# Interface mutations in a minibinder against a PIN domain-containing protein

The target is a PIN domain-containing protein from Alphaproteobacteria.

Target sequence: MWAHGPVEKLSPAARNALLSDDNEVLVSPVCAFEITTKYRIGKLPESEVLAKDFFRYVARAGFLEAPLTIRHAELAGRFAHDHKDPFDRLLIAQALVDDLVIVSNEKLFDDFGVNRLW

Starting binder sequence: GAALAAALAFVRFRRAGGRTARLRVPASTPDEQILPALRLYADATVLAGVEDPLLDIVYSDDEGDDDELRRRAERLRRRFRELVRERLAAQ

Modelled complex:
Amino acid sequence: MWAHGPVEKLSPAARNALLSDDNEVLVSPVCAFEITTKYRIGKLPESEVLAKDFFRYVARAGFLEAPLTIRHAELAGRFAHDHKDPFDRLLIAQALVDDLVIVSNEKLFDDFGVNRLW
Amino acid sequence: GAALAAALAFVRFRRAGGRTARLRVPASTPDEQILPALRLYADATVLAGVEDPLLDIVYSDDEGDDDELRRRAERLRRRFRELVRERLAAQ
Repeated sequence: MWAHGPVEKLSPAARNALLSDDNEVLVSPVCAFEITTKYRIGKLPESEVLAKDFFRYVARAGFLEAPLTIRHAELAGRFAHDHKDPFDRLLIAQALVDDLVIVSNEKLFDDFGVNRLW
Repeated sequence: GAALAAALAFVRFRRAGGRTARLRVPASTPDEQILPALRLYADATVLAGVEDPLLDIVYSDDEGDDDELRRRAERLRRRFRELVRERLAAQ
């Protein structure tokens, strides 16, 4: 999926879920923003290929876009929790509102009732 | 590297059972500390227009007292349903 990203480090469960014809795989605009931002500021140099044309890679992988709506953003800003990372909060809101499973090795998502694969 | 990205993707399972939030808590956690997650899921449920949301509670350190934890989970699920009703009534 990500030619120069963490594909080699995916758990078997995450890899199987992303490759299964039975599943819809969706990518958030938040991921596009996070990756291109971190590449630009030098925090994710291994993402160069993705950062150059993230839209094209998503399209070629056959993945769908998970639209980010005003309702997602409003919930993300409003919900009570000490966690301050705006990218995480937006992803949490998308996952909960749209009933999506998040593919992430970050255990913090478990605190919010988000279903997580890793 | 990969640990710097918050999430890689979302998946929507074509054959997944109904809509479920899953909360993972230590059994020692007071219900009052669980309430923010219940409120968050209730808000998300109303926004999504879901009529019968399910709440699954997993006690991360449970080694054996199923009856007491089961009763506690039932209380938390009841409270969740009340939170959803309150939000619907406020519309």

All structures and binding outcomes here are computational predictions, not measurements.

## 1. Positions 36 and 37

The binder's first helix receives phenylalanine in place of Pro36 and glutamine in place of Ala37. The original residues only graze target Ala80 and Asp111, respectively. Predicted binding is greatly reduced, and the starting design remains the baseline. The variant cannot be placed reliably on the target, a result those faint contacts do not explain.

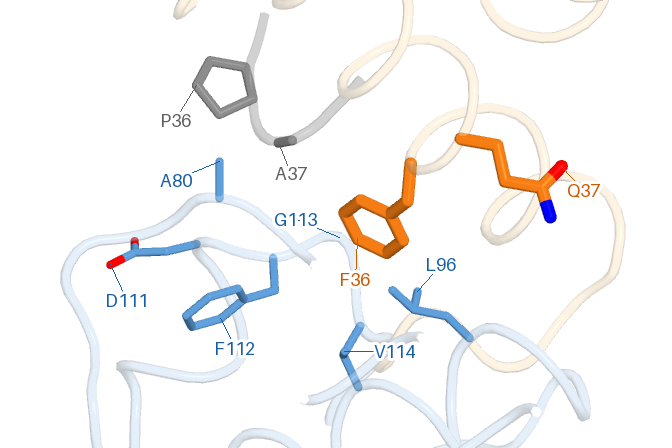
Phe36 and Gln37 are overlaid on the earlier pose near target Ala80 and Asp111, with old side chains gray, new ones orange and target residues blue. In every panel, a dashed line is a polar contact in that particular model; the text goes by what most predictions agree on, which may be fewer bonds.

## 2. Positions 4, 21 and 22

This step puts alanine in place of Leu4, proline in place of Ala21 and asparagine in place of Arg22. The backbones of Leu4 and Arg22 hydrogen-bond to target Lys38 and Gly113, respectively, and Ala21 rests against that glycine. Predicted binding is reduced, with no dependable pose. Proline may distort the start of the binder's second strand, although its effect is not isolated.

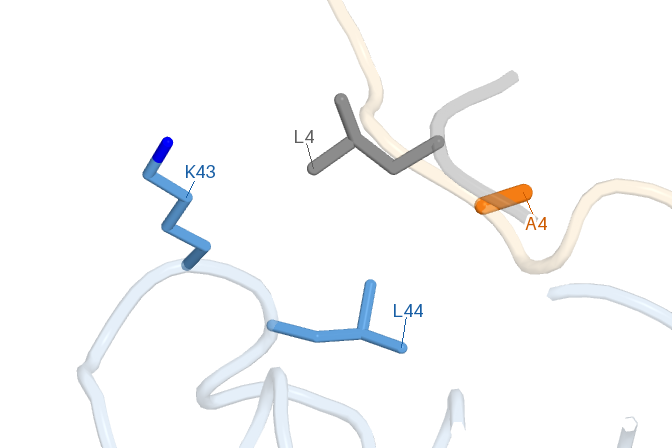
Alanine replaces binder Leu4 near target Lys43 and Leu44.

## 3. Positions 7, 21 and 48

Lysines go in place of Ala7 and Ala21, and isoleucine in place of Ala48. These alanines contact target Ile102, Gly113 and Val97, respectively. The mutations reduce predicted binding and leave the docking uncertain. Each adds bulk, so at least one site may lack room for a larger side chain.

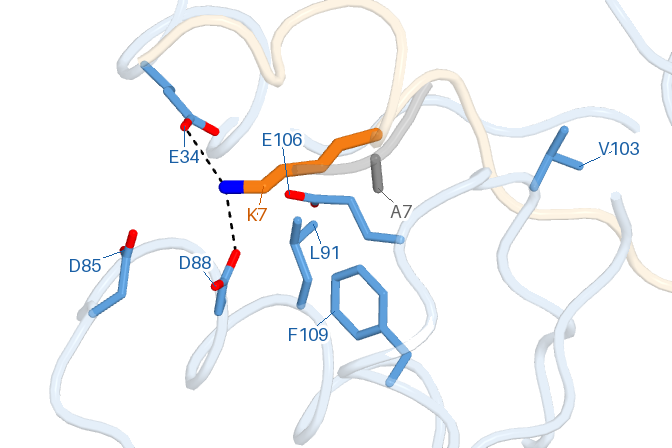
Lysine replaces binder Ala7, shown with target Glu34, Asp88 and Val103.

## 4. Positions 6 and 23

The binder takes methionine in place of Ala6, whose backbone hydrogen-bonds to target Glu34 and Ser104, and lysine in place of Leu23, which lies against target Gly113. A large reduction in predicted binding follows. No trustworthy pose emerges, so crowding by methionine and a poorly accommodated lysine charge are only possibilities.

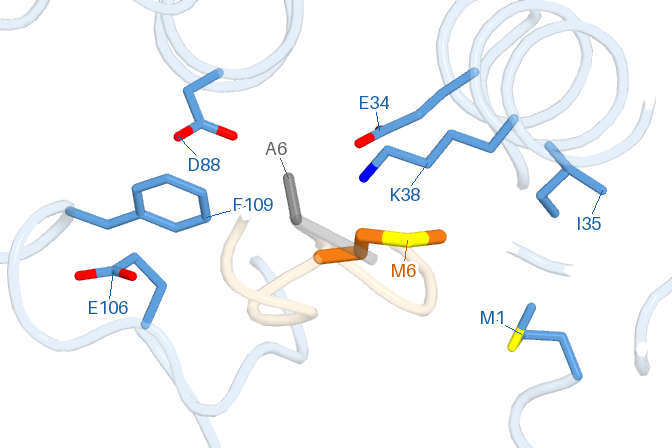
Methionine replaces binder Ala6 near target Glu34, Ile35 and Lys38.

## 5. Positions 3 and 23

Threonine in place of Ala3 accompanies tyrosine in place of Leu23. Ala3 brushes target Glu106, while Leu23 meets target Gly113. Predicted binding is reduced, and the new contacts cannot be assigned. Together with step 4, this may reflect a preference for leucine at position 23, but neither step changes it alone.

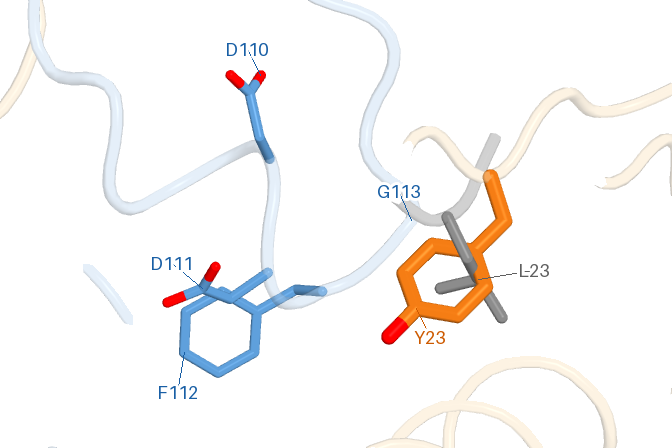
Tyrosine in place of binder Leu23 is overlaid on the earlier pose beside target Asp110 through Gly113.

## 6. Positions 2 and 4

The mutations are leucine in place of Ala2, which has no persistent contact, and phenylalanine in place of Leu4, whose backbone bonds to target Lys38. Predicted binding is essentially unchanged, and the starting design stays the baseline. Leu2 reaches target Pro6, Phe4 skims target Leu44, and binder Ala48 loses its contact with target Val97. The gains and losses may roughly cancel.

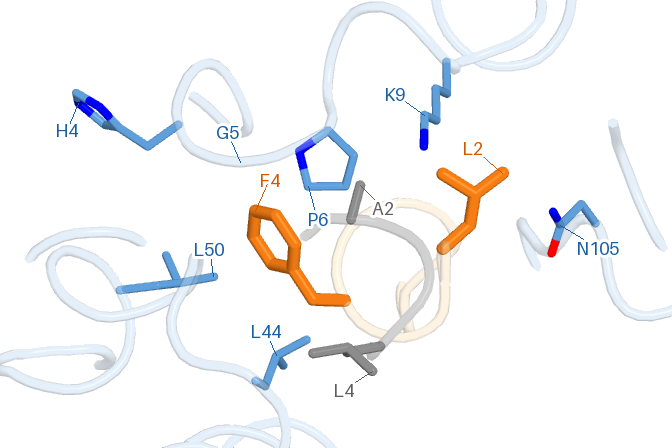
Binder Leu2 and Phe4 appear with target Pro6 and Leu44, with the old binder overlaid on the new pose.

## 7. Positions 4 and 40

Alanine in place of Leu4 returns, now with threonine in place of Leu40. Leu4 makes its backbone bond to target Lys38, and Leu40 sits against target Leu75, Phe79, Leu96 and Phe112. The pair reduces predicted binding and gives no reliable placement. Threonine, being shorter and polar, probably covers this hydrophobic patch poorly, though Ala4 may also contribute.

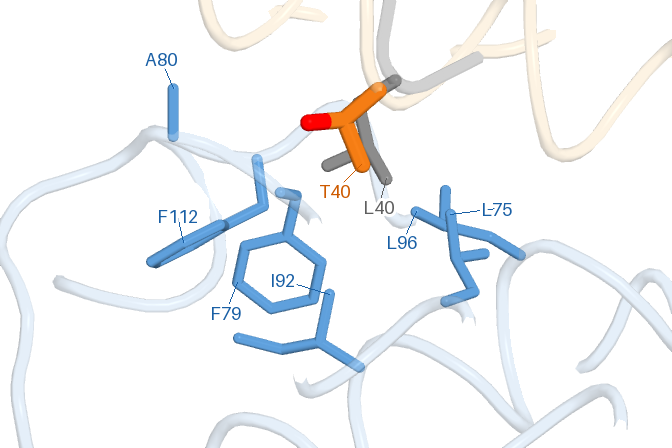
Threonine replaces binder Leu40 among target Leu75, Phe79, Leu96 and Phe112.

## 8. Positions 8, 10 and 44

This step introduces phenylalanine in place of Leu8, valine in place of Phe10 and leucine in place of Ala44. Leu8 contacts target Val103 and Trp118, and Ala44 contacts target Leu96 and Val97. Phe10 pairs its backbone with target Leu26 and nestles among target residues including Leu91, Ala95, Leu100 and Ile102.

Predicted binding is sharply reduced, and the complex is poorly defined. Valine plausibly underfills the site of the Phe10 ring, while the other mutations may crowd their neighbors.

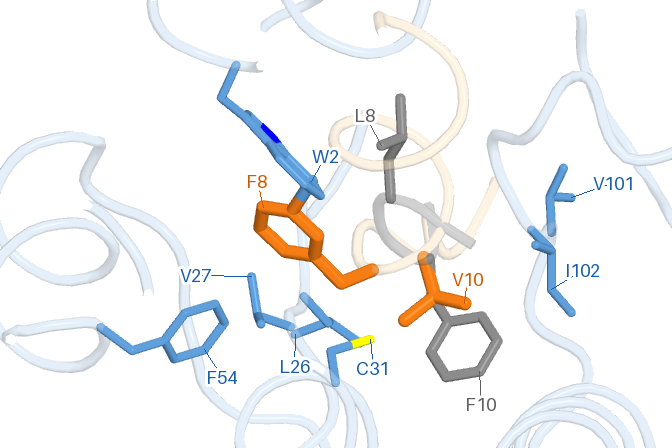
Binder Val10 and Phe8 are shown with target Trp2, Leu26 and Ile102.

## 9. Positions 11 and 43

Tryptophan goes in place of Val11, which touches target Asn23 and shares a backbone hydrogen bond with target Val101. Threonine goes in place of Asp43, which touches target Leu75. Predicted binding is greatly reduced, with no credible pose. The bulky indole may disturb strand pairing, but a cost from Thr43 cannot be excluded.

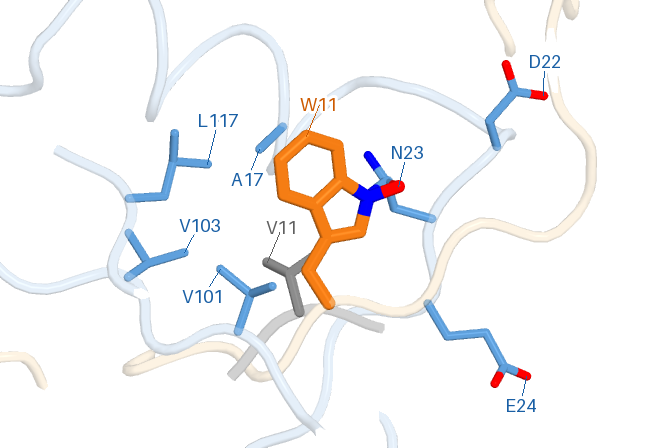
Tryptophan replaces binder Val11 near target Asn23 and Val101.

## 10. Positions 1, 13 and 44

The variant carries threonine in place of Gly1, leucine in place of Phe13 and glycine in place of Ala44. Gly1 grazes target Glu46, Phe13 contacts target Asn23, Val101 and Leu117, and Ala44 meets target Leu96 and Val97. The result is strongly reduced predicted binding and an uncertain placement. Leu13 and Gly44 both offer less nonpolar surface, and glycine may also loosen the helix.

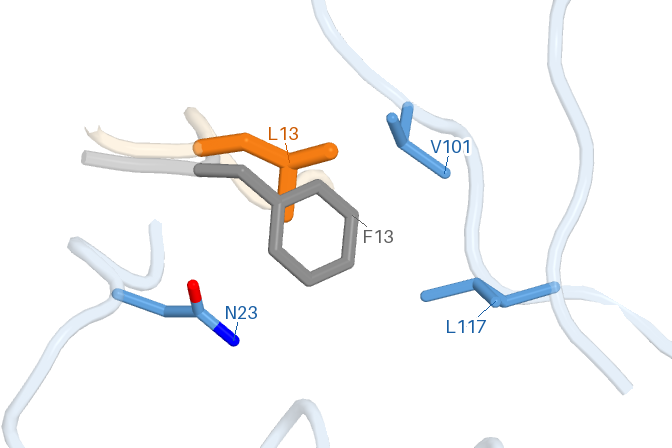
Leucine replaces binder Phe13 beside target Asn23, Val101 and Leu117.

## 11. Positions 37, 41 and 59

Glutamine in place of Ala37 is combined with arginine in place of Tyr41 and phenylalanine in place of Tyr59. Ala37 brushes target Asp111, Tyr41 leans on target Leu96, and Tyr59 has no lasting target contact. Predicted binding is improved, and this variant becomes the baseline.

Gln37 hydrogen-bonds to the backbone of target Asp110 and Asp111, and Arg41 to that of target Gly113. Phe59 stays out of the interface. Binder Arg22 gains a backbone bond to target Asn115, while binder Arg19 releases target Leu96, Val97 and Asp99. Long hydrogen-bond donors probably suit the backbone carbonyls in this region, although no single mutation can be credited.

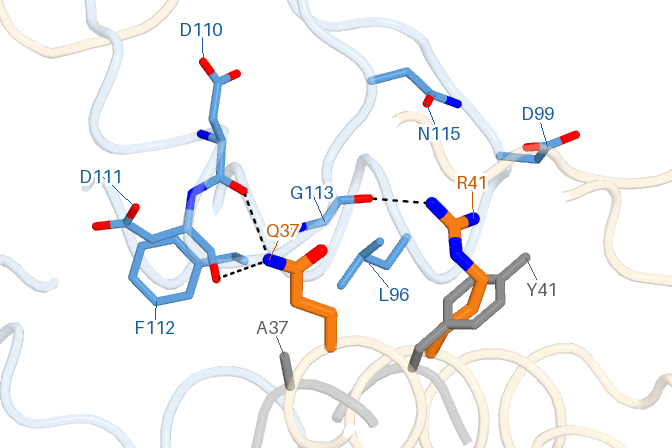
Binder Gln37 and Arg41 are shown with target Asp110, Asp111 and Gly113.

## 12. Positions 21, 40 and 41

The new baseline receives threonine in place of Ala21, phenylalanine in place of Leu40 and glutamine in place of Arg41. Ala21 skims target Asp99, Leu40 occupies the hydrophobic patch, and Arg41 bonds to target Gly113. Predicted binding is reduced by a wide margin, without a dependable pose. The ring may be too large for the patch, and glutamine may fall short of the target backbone.

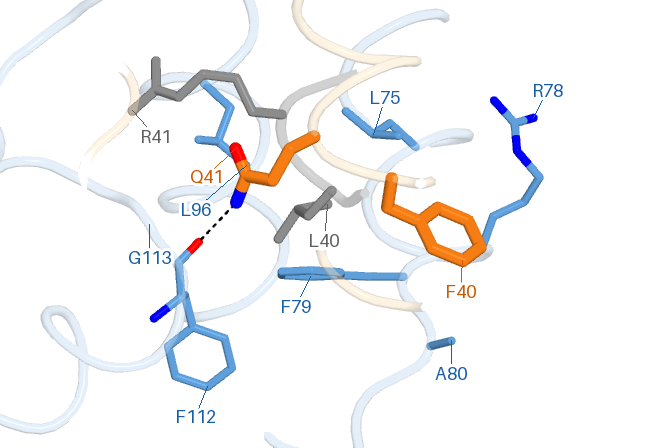
Binder Phe40 and Gln41 appear near target Phe79, Leu96, Phe112 and Gly113.

## 13. Positions 4, 14 and 40

This step tests tyrosine in place of Leu4, lysine in place of Arg14 and isoleucine in place of Leu40. In the baseline, Leu4 touches target Pro6 and Leu44, Arg14 bonds to the backbone of target Asp21 and Asp22, and Leu40 spans its patch. Predicted binding is reduced.

Tyr4 hydrogen-bonds to the backbone of target Gly5, and Lys14 preserves the arginine's bonds. Ile40 keeps target Phe79 and Phe112 but loses target Leu75 and Leu96, suggesting that side-chain shape matters as well as hydrophobicity. Binder Leu8 also parts from target Trp118, and binder Gln37 loses its bond to target Asp111.

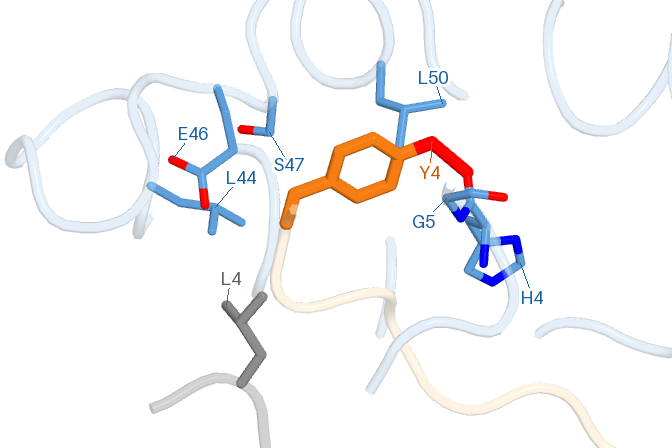
Tyrosine replaces binder Leu4 near target Gly5, Leu44 and Glu46, with the old binder overlaid on the new pose.

## 14. Positions 2, 3 and 36

The mutations are glutamate in place of Ala2, leucine in place of Ala3 and phenylalanine in place of Pro36. The alanines lightly touch target Glu106 and Lys38, respectively, and Pro36 has no consistent partner. Predicted binding is improved, and all three mutations enter the baseline.

Glu2 makes no stable contact, Leu3 meets target Asn105, and Phe36 lies against target His81 and Phe112. The ring plausibly extends the hydrophobic contact around binder Leu40. Phe36 and Gln37 together greatly reduce predicted binding in step 1, so their value appears to depend on the surrounding sequence.

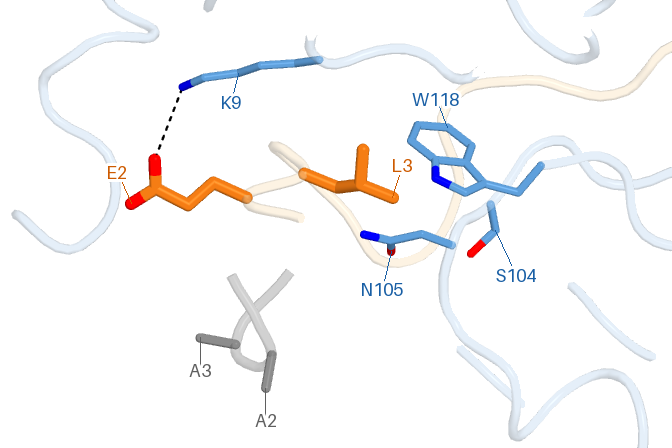
Binder Leu3 and Glu2 appear with target Lys9 and Asn105, with the old binder overlaid on the new pose.

## 15. Positions 4, 7 and 40

The binder takes glutamate in place of Leu4, leucine in place of Ala7 and alanine in place of Leu40. Leu4 now contacts target Ile35 and Leu44, Ala7 contacts target Ile102, and Leu40 still covers its patch. Predicted binding is greatly reduced.

Glu4 lies near the like charge of target Glu106, Leu7 makes only glancing contacts, and Ala40 scarcely reaches target Leu96 and Phe112. Binder Leu8 gains contact with target Phe109, but binder Ala6 and Leu8 lose their backbone bonds to target Ser104 and Val103. Repulsion, disturbed strand pairing and an underfilled patch may all contribute.

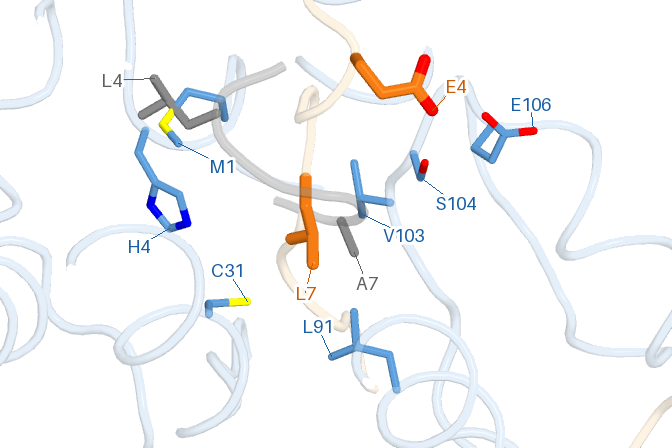
Binder Leu7 and Glu4 are shown with target Val103, Ser104 and Glu106.

## 16. Positions 3 and 47

Alanines go in place of Leu3, which contacts target Asn105, and Leu47, which contacts target Arg71, Leu75 and Val97. These mutations improve predicted binding and are carried forward. Ala3 only brushes target Lys38 and Leu44, and Ala47 retains just target Arg71. The diminished contacts do not explain the gain, though a smaller residue might let the helix settle more easily.

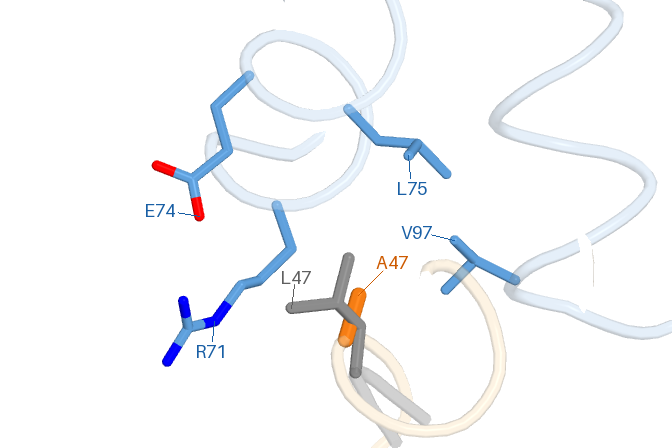
Alanine replaces binder Leu47 beside target Arg71, Leu75 and Val97.

## 17. Positions 37 and 40

Asparagine in place of Gln37 is paired with tyrosine in place of Leu40. Gln37 bonds to the backbone of target Asp110 and Asp111, next to the patch that Leu40 covers. Predicted binding is sharply reduced, and no pose can be trusted. Asparagine may be too short to keep those bonds, while tyrosine brings bulk and a hydroxyl to a nonpolar site.

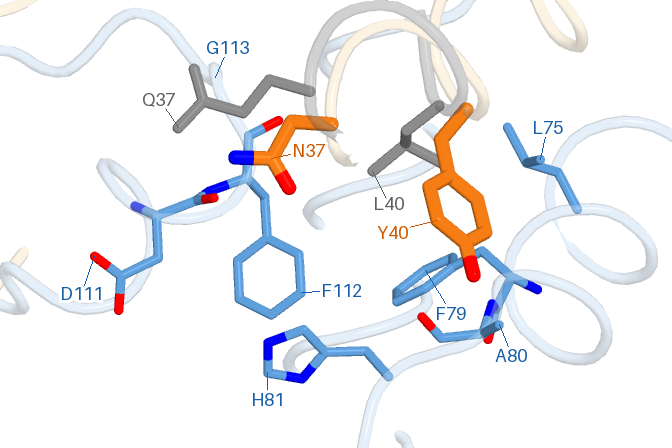
Binder Tyr40 and Asn37 are overlaid on the earlier pose near target Phe79, Asp111 and Phe112.

## 18. Positions 8 and 19

This step puts isoleucine in place of Leu8, which contacts target Trp2, Val103 and Trp118, and histidine in place of Arg19, which grazes target Asp99. Predicted binding is about unchanged, so the baseline is kept. Ile8 reproduces leucine's contacts and backbone pairing, which suggests that either aliphatic shape fits. His19 has no persistent contact, binder Arg12 and Arg14 lose packing against target Glu24, and Arg14 loses its backbone bond to target Asp22.

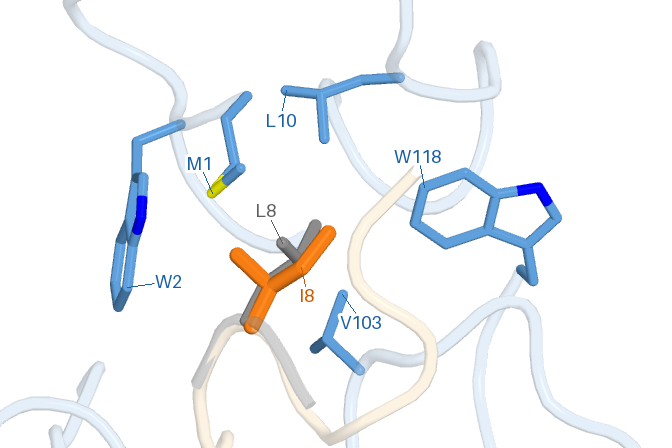
Isoleucine replaces binder Leu8 near target Trp2, Val103 and Trp118.

## The resulting design

The best design comes from step 16, and its predicted binding is greatly improved over the start, with a confidently modelled interface. It carries the new residues Glu2, Phe36, Gln37, Arg41, Ala47 and Phe59.

Final binder sequence: GEALAAALAFVRFRRAGGRTARLRVPASTPDEQILFQLRLRADATVAAGVEDPLLDIVFSDDEGDDDELRRRAERLRRRFRELVRERLAAQ

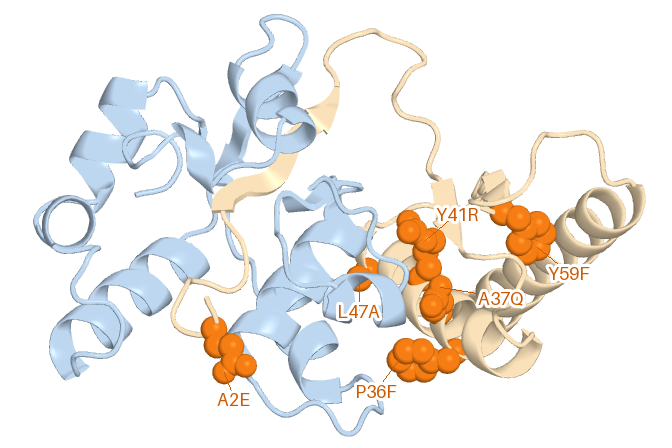
The final complex shows the target in pale blue and the binder in pale orange, with side chains that differ from the start as orange spheres.

## What the predictions favor

The predictions favor a binder strand, residues 8 to 13, whose backbone pairs with target Glu24, Leu26, Val101 and Val103. Along it, the favored pattern is leucine or isoleucine at 8, phenylalanine at 10 and 13, compact valine at 11, and arginine at 12 for a salt bridge to target Glu24. Small residues at 6 and 7 lead into it.

On the binder helix, leucine is favored at 40, against target Leu75, Phe79, Leu96 and Phe112. Every variant replacing it has reduced predicted binding. Around it, the best design combines an aromatic ring at 36, long hydrogen-bond donors at 37 and 41, and alanines at 44, 47 and 48.

Because the mutations come in groups, these individual preferences remain inferences. With that limit, the predictions argue against adding bulk at binder positions 6, 7 or 11, shrinking the rings at 10 or 13, replacing the leucines at 23 or 40, and placing a negative charge near target Glu106.